Antibody Fv substitutions against Katanobacteria GroES

The target is GroES from Katanobacteria, a co-chaperonin that helps GroEL fold proteins. The site is mostly loops, with some strand residues, and mixes charged and hydrophobic side chains. All structures and binding effects here are computed, not measured.

Target sequence: MASASKIKPLFDYLLVEPMQKDTTLPSGIVIPDTAKEKPLEGRVISVGSGKRDDSGNRIPMEIKAGDVVMFKKWGGTDIKLDGKDMLLIKEEDILAIVEG

Starting Fv: VH: QVQLTESGPGLVAPSQSLSITCTVSGFTYTSYDDHWVRQPPGKGLEWLVVIWSDGSTYYNSALKSRLSISKDNSKSQVFLKMNSLQTDDTAMYYCARDGYKMYWGQGTTLTVSS VL: DIELTQSPATLSVTPGDSVSLSCRASQSIDDYLHWYQQKSHESPRLLIKYASTLASGIPSRFSGSGSGTDFTLSINSVETEDFGMYFCQQRYSYPDTFGGGTKLEIK

Predicted structure:
Amino acid sequence: MASASKIKPLFDYLLVEPMQKDTTLPSGIVIPDTAKEKPLEGRVISVGSGKRDDSGNRIPMEIKAGDVVMFKKWGGTDIKLDGKDMLLIKEEDILAIVEG
Amino acid sequence: QVQLTESGPGLVAPSQSLSITCTVSGFTYTSYDDHWVRQPPGKGLEWLVVIWSDGSTYYNSALKSRLSISKDNSKSQVFLKMNSLQTDDTAMYYCARDGYKMYWGQGTTLTVSS
Amino acid sequence: DIELTQSPATLSVTPGDSVSLSCRASQSIDDYLHWYQQKSHESPRLLIKYASTLASGIPSRFSGSGSGTDFTLSINSVETEDFGMYFCQQRYSYPDTFGGGTKLEIK
Repeated sequence: MASASKIKPLFDYLLVEPMQKDTTLPSGIVIPDTAKEKPLEGRVISVGSGKRDDSGNRIPMEIKAGDVVMFKKWGGTDIKLDGKDMLLIKEEDILAIVEG
Repeated sequence: QVQLTESGPGLVAPSQSLSITCTVSGFTYTSYDDHWVRQPPGKGLEWLVVIWSDGSTYYNSALKSRLSISKDNSKSQVFLKMNSLQTDDTAMYYCARDGYKMYWGQGTTLTVSS
Repeated sequence: DIELTQSPATLSVTPGDSVSLSCRASQSIDDYLHWYQQKSHESPRLLIKYASTLASGIPSRFSGSGSGTDFTLSINSVETEDFGMYFCQQRYSYPDTFGGGTKLEIK
């Protein structure tokens, strides 16, 4: 199904697919204080064009489609596309890009 | 849809041990952690323990000496064990899976009574 | 452990009233405060995440505000289905802790 690839997030939003059960992608960022909750991982499907600053200039996105990202628990808004749960998350709520 | 179902012994005598199983269905993601939370009758919620998908754990320090959490990923099950039960351990016991959103089971009642 | 103090313990209202419930943390937890509803014989249901963001499927009459130590859950025009227990949860640091709850009951 290609319905998710036809959704273009606005502003600084990302369309993120949560990591699937059978993936082998790394999840190894060490949390310095083990008393803190661990973030989630997902794959960026598409990105918005960036939000505008107070002067109307577009702030470029640093995250791009295909990136694997870490984000806060319950970050963003869930939406259903072709029976799959997907997430709309603001770039500012992304904690890191996972580099393999 | 995602479903969590707790099952346990219902009634247990003081000083015995509890074993409760949480069975998860319909969940396909690898980024999650599992929690146990209890609620004594007519009271609030008390968080007990978390186990992350990588097997690491964090226990409520007040109960740590009596609690053990484990899981069997091949059966999609999470297990809670609690030793040295007392009557004030009587409560509804919930499992919850915390993925991109929070999923709760319906709970299972434990009564500790002679 | 981070202690959460909810007030009032009980709030008696008539449907259509607007109400506010308070949760106070024993230390700053930034916006890591979440609100749950629990009806009799049901599992908790997440209402508000991160102090002010509505959870999926929650009616817009619910809203949350606050940061740091003082947090408020507001219900604009209470409906009969809203009666039950409400509690706050912090997830700033483990152990997760819950407030003692506020019972919203019909007057």

Numbering is sequential along each chain. Each mutant is compared with the parent sequence, meaning the best design up to that point.

Take G to F at heavy-chain position 99, in CDR-H3. It is predicted to help binding. Glycine only grazes the target, whereas phenylalanine rests against target P18 and L40, probably covering a hydrophobic patch. Although some CDR-H1 contacts are lost, this mutant becomes the parent sequence.

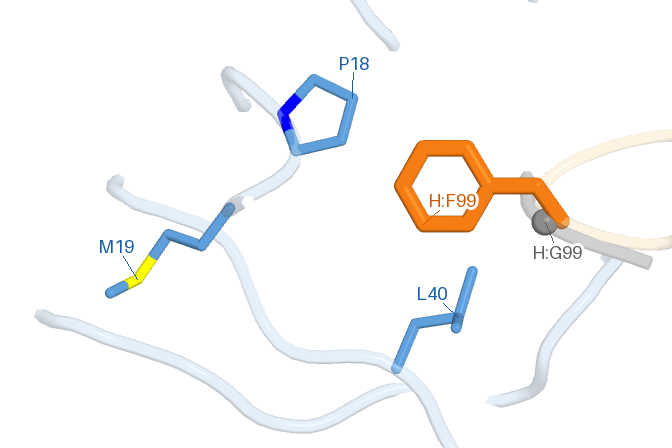
G to F at heavy-chain position 99 near target P18, M19 and L40, with the old side chain gray, the new one orange and the target blue. Each close-up shows one of several predicted models, with close polar atoms joined by dashes; the text follows the consensus of the predictions, so the two can differ.

Modeled next are H to I at light-chain position 34 and K to L at light-chain position 49, which together appear to impair binding severely. Both original residues lie against target W74, and the framework lysine hydrogen-bonds to the backbone of target W74 and G76, as leucine's side chain cannot. The mutant has no reliable modeled placement, and the two effects cannot be separated. Neither substitution is kept.

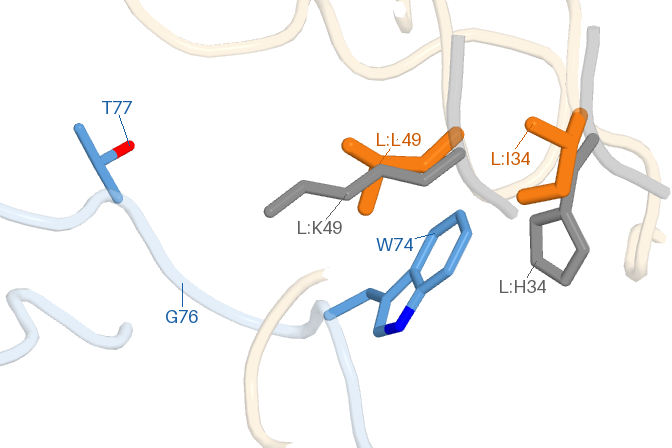
H to I at light-chain position 34 and K to L at position 49, near target W74, G76 and T77.

Carrying W to K at heavy-chain position 52, the Fv is predicted to bind more strongly. This CDR-H2 residue trades packing against target K38 for a salt bridge to target E37. The pairing seems to outweigh the nearby positive charge of target K73, and the substitution joins the parent sequence.

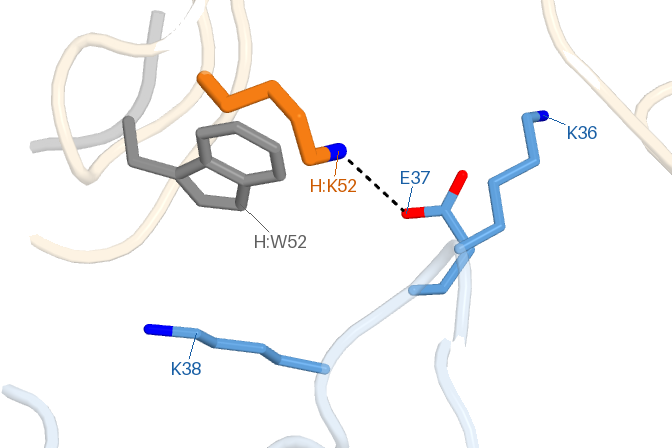
W to K at heavy-chain position 52, near target K36, E37 and K38.

The mutant with D to Y at heavy-chain position 98 is computed to be a much weaker binder and is dropped. The CDR-H3 aspartate forms a salt bridge with target K73 and a hydrogen bond with target W74. A bulky, neutral ring would forfeit the charge pairing, though the mutant's placement is too uncertain to show its contacts.

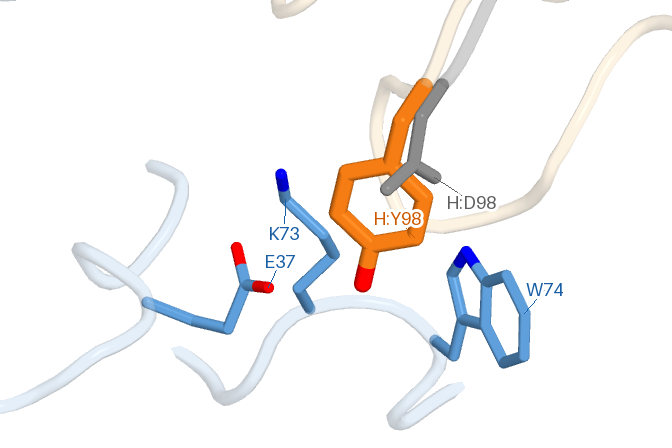
D to Y at heavy-chain position 98, overlaid on the parent's pose, near target E37, K73 and W74.

K to N at heavy-chain position 101 gives a large predicted loss of affinity. The CDR-H3 lysine forms a salt bridge with target D78, which the shorter, neutral asparagine scarcely reaches. Length and charge probably both count, and lysine stays.

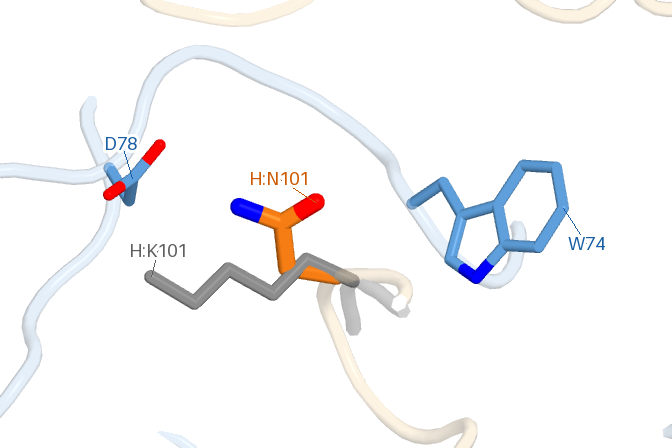
K to N at heavy-chain position 101, near target W74 and D78.

With R to T at light-chain position 91, the modeled hold on the target loosens sharply. The CDR-L3 arginine pairs with target E37 and leans on target W74, apparently worth its proximity to target K36 and K73. Threonine retains only a backbone hydrogen bond to K36 and is not adopted.

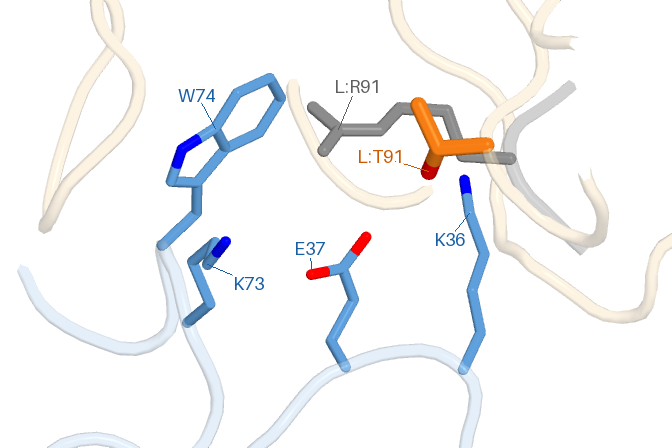
R to T at light-chain position 91, near target K36, E37, K73 and W74.

Consider Y to H at heavy-chain position 29, in CDR-H1. It is expected to hurt binding badly. Tyrosine lies across target P18, M19 and Q20, while histidine just brushes Q20. The smaller, more polar ring seems unable to cover this stretch, so tyrosine remains.

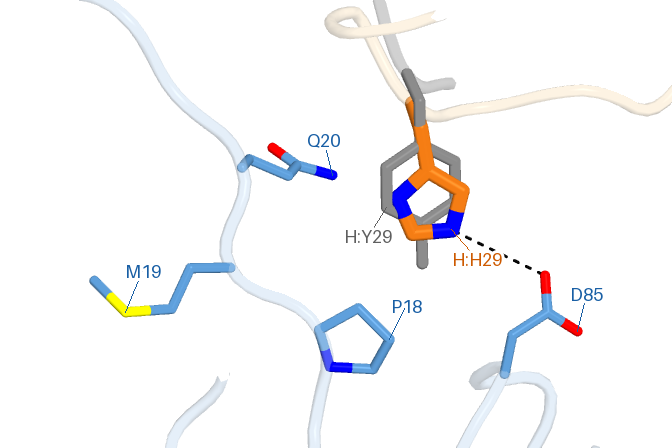
Y to H at heavy-chain position 29, near target P18, M19, Q20 and D85.

In the model, Y to E at heavy-chain position 29 with S to E at light-chain position 56 appears to impair binding greatly. The pair removes the ring covering target P18 to Q20 and a CDR-L2 serine that hydrogen-bonds to target D78. Lost packing and charge repulsion are both plausible causes, but no trustworthy pose emerges. Both substitutions are discarded.

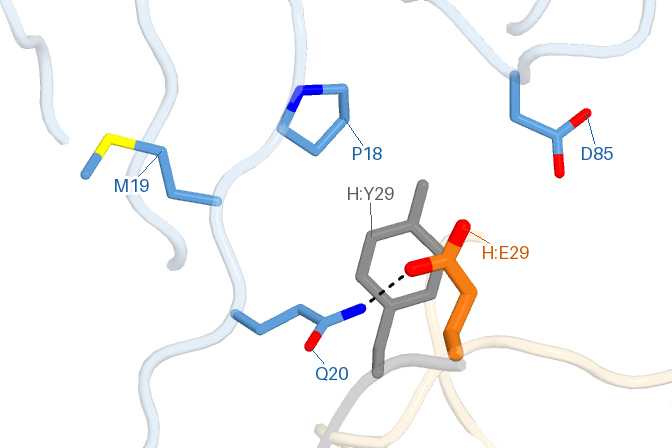
Y to E at heavy-chain position 29, near target P18, M19, Q20 and D85.

Carrying Y to V at light-chain position 50, the Fv is probably a far weaker binder, by prediction. The CDR-L2 tyrosine contacts target K72 and W74 and hydrogen-bonds to the backbone of target K73. Valine keeps only the W74 contact, which suggests it is too short. The parent sequence stands.

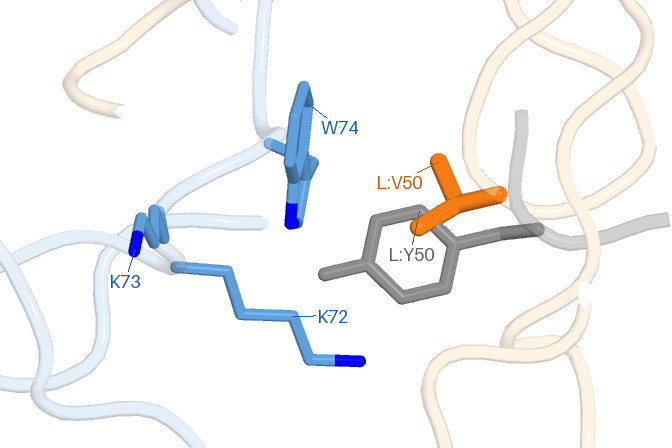
Y to V at light-chain position 50, near target K72, K73 and W74.

The mutant combining Y to F at heavy-chain position 29 and S to E at light-chain position 56 is predicted to bind much more weakly. Phenylalanine keeps target Q20 but loses P18 and M19. Glutamate replaces serine's hydrogen bonds to target D78 with a like charge beside it. Either could be responsible, and neither is retained.

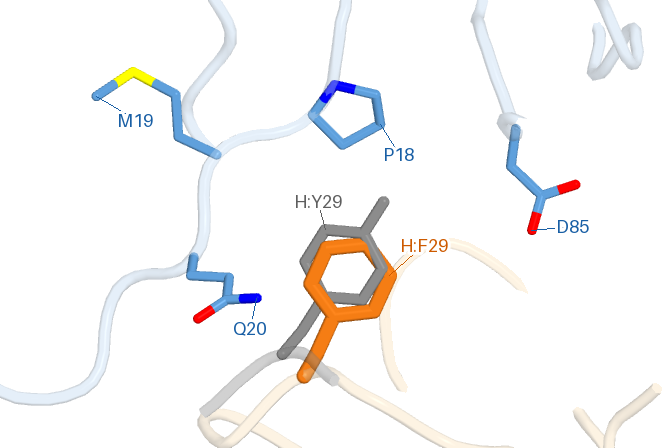
Y to F at heavy-chain position 29, near target P18, M19, Q20 and D85.

F to L at heavy-chain position 99 leaves predicted affinity about level. Leucine gives up target P18 but still meets target L40, so hydrophobic bulk may matter more than aromaticity. The parent sequence keeps phenylalanine.

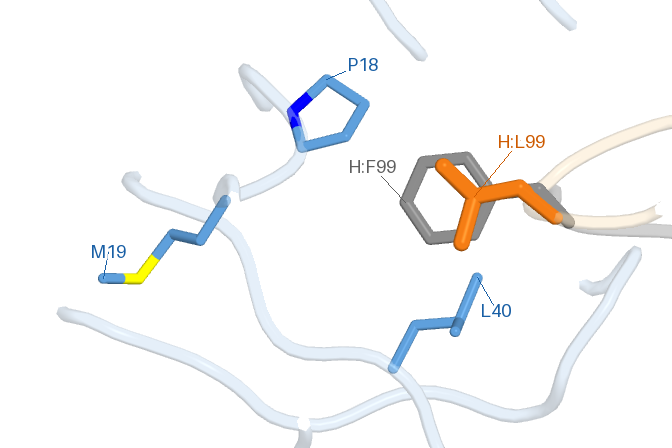
F to L at heavy-chain position 99, near target P18, M19 and L40.

With D to T at heavy-chain position 98, the computed hold loosens greatly, and the Fv cannot be placed with confidence. Threonine is small, so bulk alone is unlikely to explain both results at this position. Like tyrosine, it lacks the charge to pair with target K73. Aspartate stays.

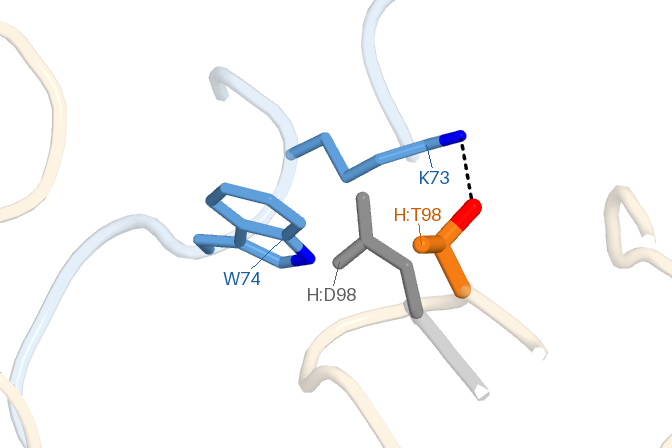
D to T at heavy-chain position 98, near target K73 and W74.

Now take Y to F at heavy-chain position 100, in CDR-H3. It makes little predicted difference to binding. The hydrogen bond to target D85 goes, but the ring still sits against target P18, D78, D85 and L87. The hydroxyl appears dispensable, though the parent sequence retains it.

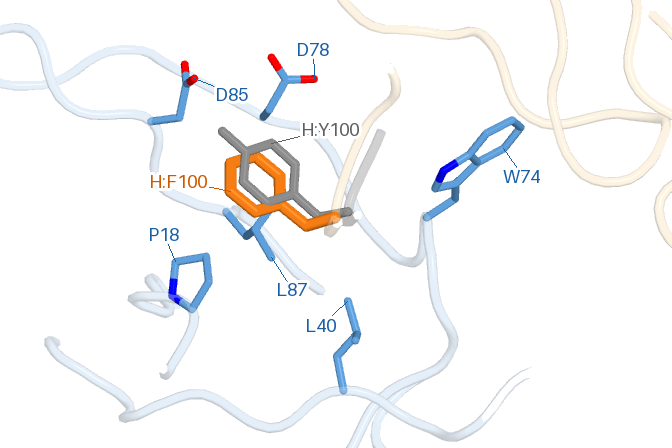
Y to F at heavy-chain position 100, near target P18, L40, W74, D78, D85 and L87.

When Y to M at light-chain position 94 is modeled, it appears to impair binding. The CDR-L3 tyrosine rests on target K36, whereas flexible methionine finds no lasting contact. The salt bridge from heavy-chain K52 to target E37 also disappears, so the ring may help steady this target loop. Tyrosine is kept.

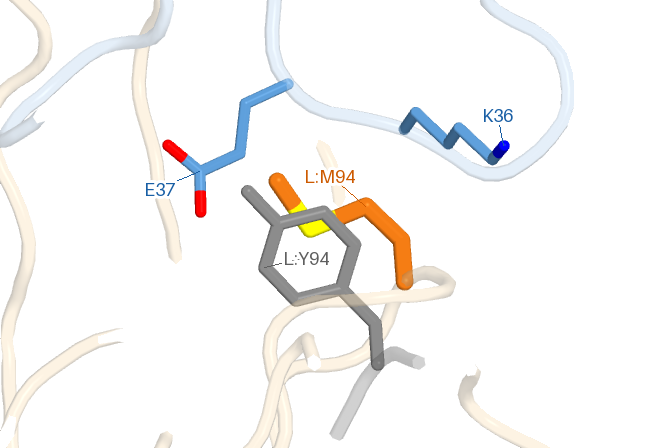
Y to M at light-chain position 94, near target K36 and E37.

Carrying S to N at heavy-chain position 31 and Y to F at light-chain position 50, the Fv is expected to bind more strongly. In CDR-H1, asparagine packs against target D22 where serine made a hydrogen bond. Phenylalanine loses the bond to target K73's backbone but, unlike valine, still spans target K72 and W74. These contacts do not explain the gain, and neither substitution can be credited alone. Both enter the parent sequence.

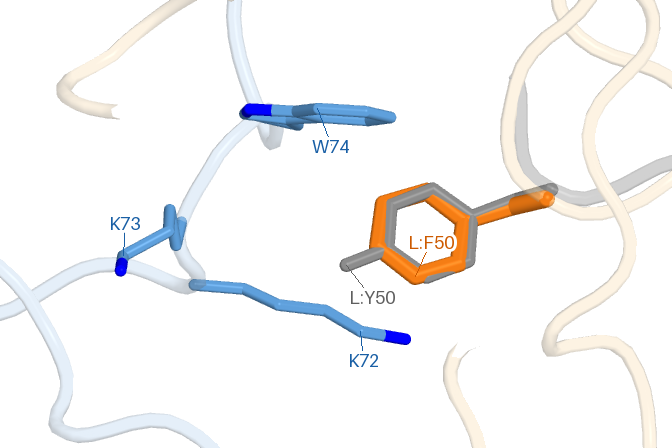
Y to F at light-chain position 50, near target K72, K73 and W74.

The mutant with Y to L at light-chain position 92 binds about as well as the parent sequence in the model. Both side chains at this CDR-L3 position only skim target K36, which probably explains the indifference. The substitution is not carried forward.

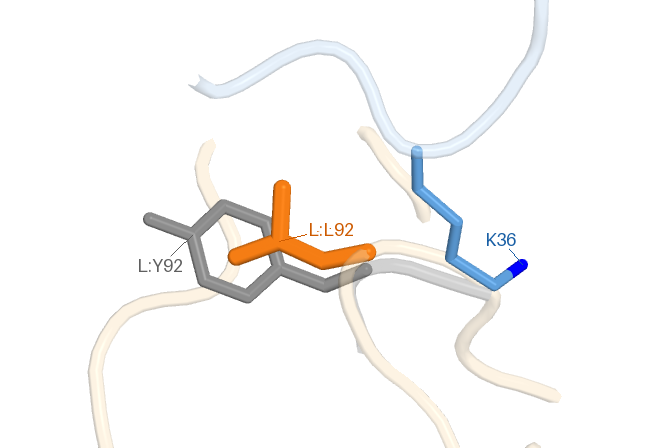
Y to L at light-chain position 92, near target K36.

The best design carries heavy-chain N31, K52 and F99 and light-chain F50. It is predicted to bind far better than the starting Fv, with moderate confidence in the interface.

Final Fv: VH: QVQLTESGPGLVAPSQSLSITCTVSGFTYTNYDDHWVRQPPGKGLEWLVVIKSDGSTYYNSALKSRLSISKDNSKSQVFLKMNSLQTDDTAMYYCARDFYKMYWGQGTTLTVSS VL: DIELTQSPATLSVTPGDSVSLSCRASQSIDDYLHWYQQKSHESPRLLIKFASTLASGIPSRFSGSGSGTDFTLSINSVETEDFGMYFCQQRYSYPDTFGGGTKLEIK

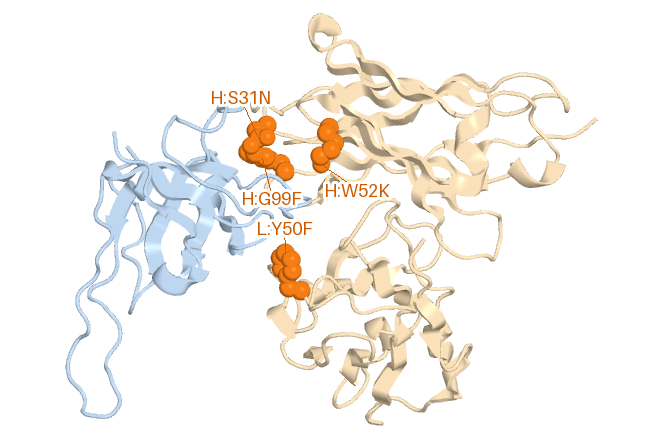
The final complex, with the target pale blue, the Fv pale orange and side chains that differ from the start as orange spheres.

The predictions favor matched charges: heavy-chain D98 against target K73, heavy-chain K101 against target D78, and heavy-chain K52 and light-chain R91 against target E37. They also favor a hydrophobic side chain at heavy-chain position 99 by target L40, rings at heavy-chain position 100 and light-chain position 50, where the hydroxyl seems optional, and tyrosine at heavy-chain position 29 and light-chain position 94. Target W74 is surrounded by residues from both chains, and that enclosure looks worth preserving. The predictions argue against neutralizing the salt bridges or shrinking the rings at heavy-chain position 29 and light-chain position 50. Glutamate at light-chain position 56, beside target D78, is also suspect, although it is never modeled alone.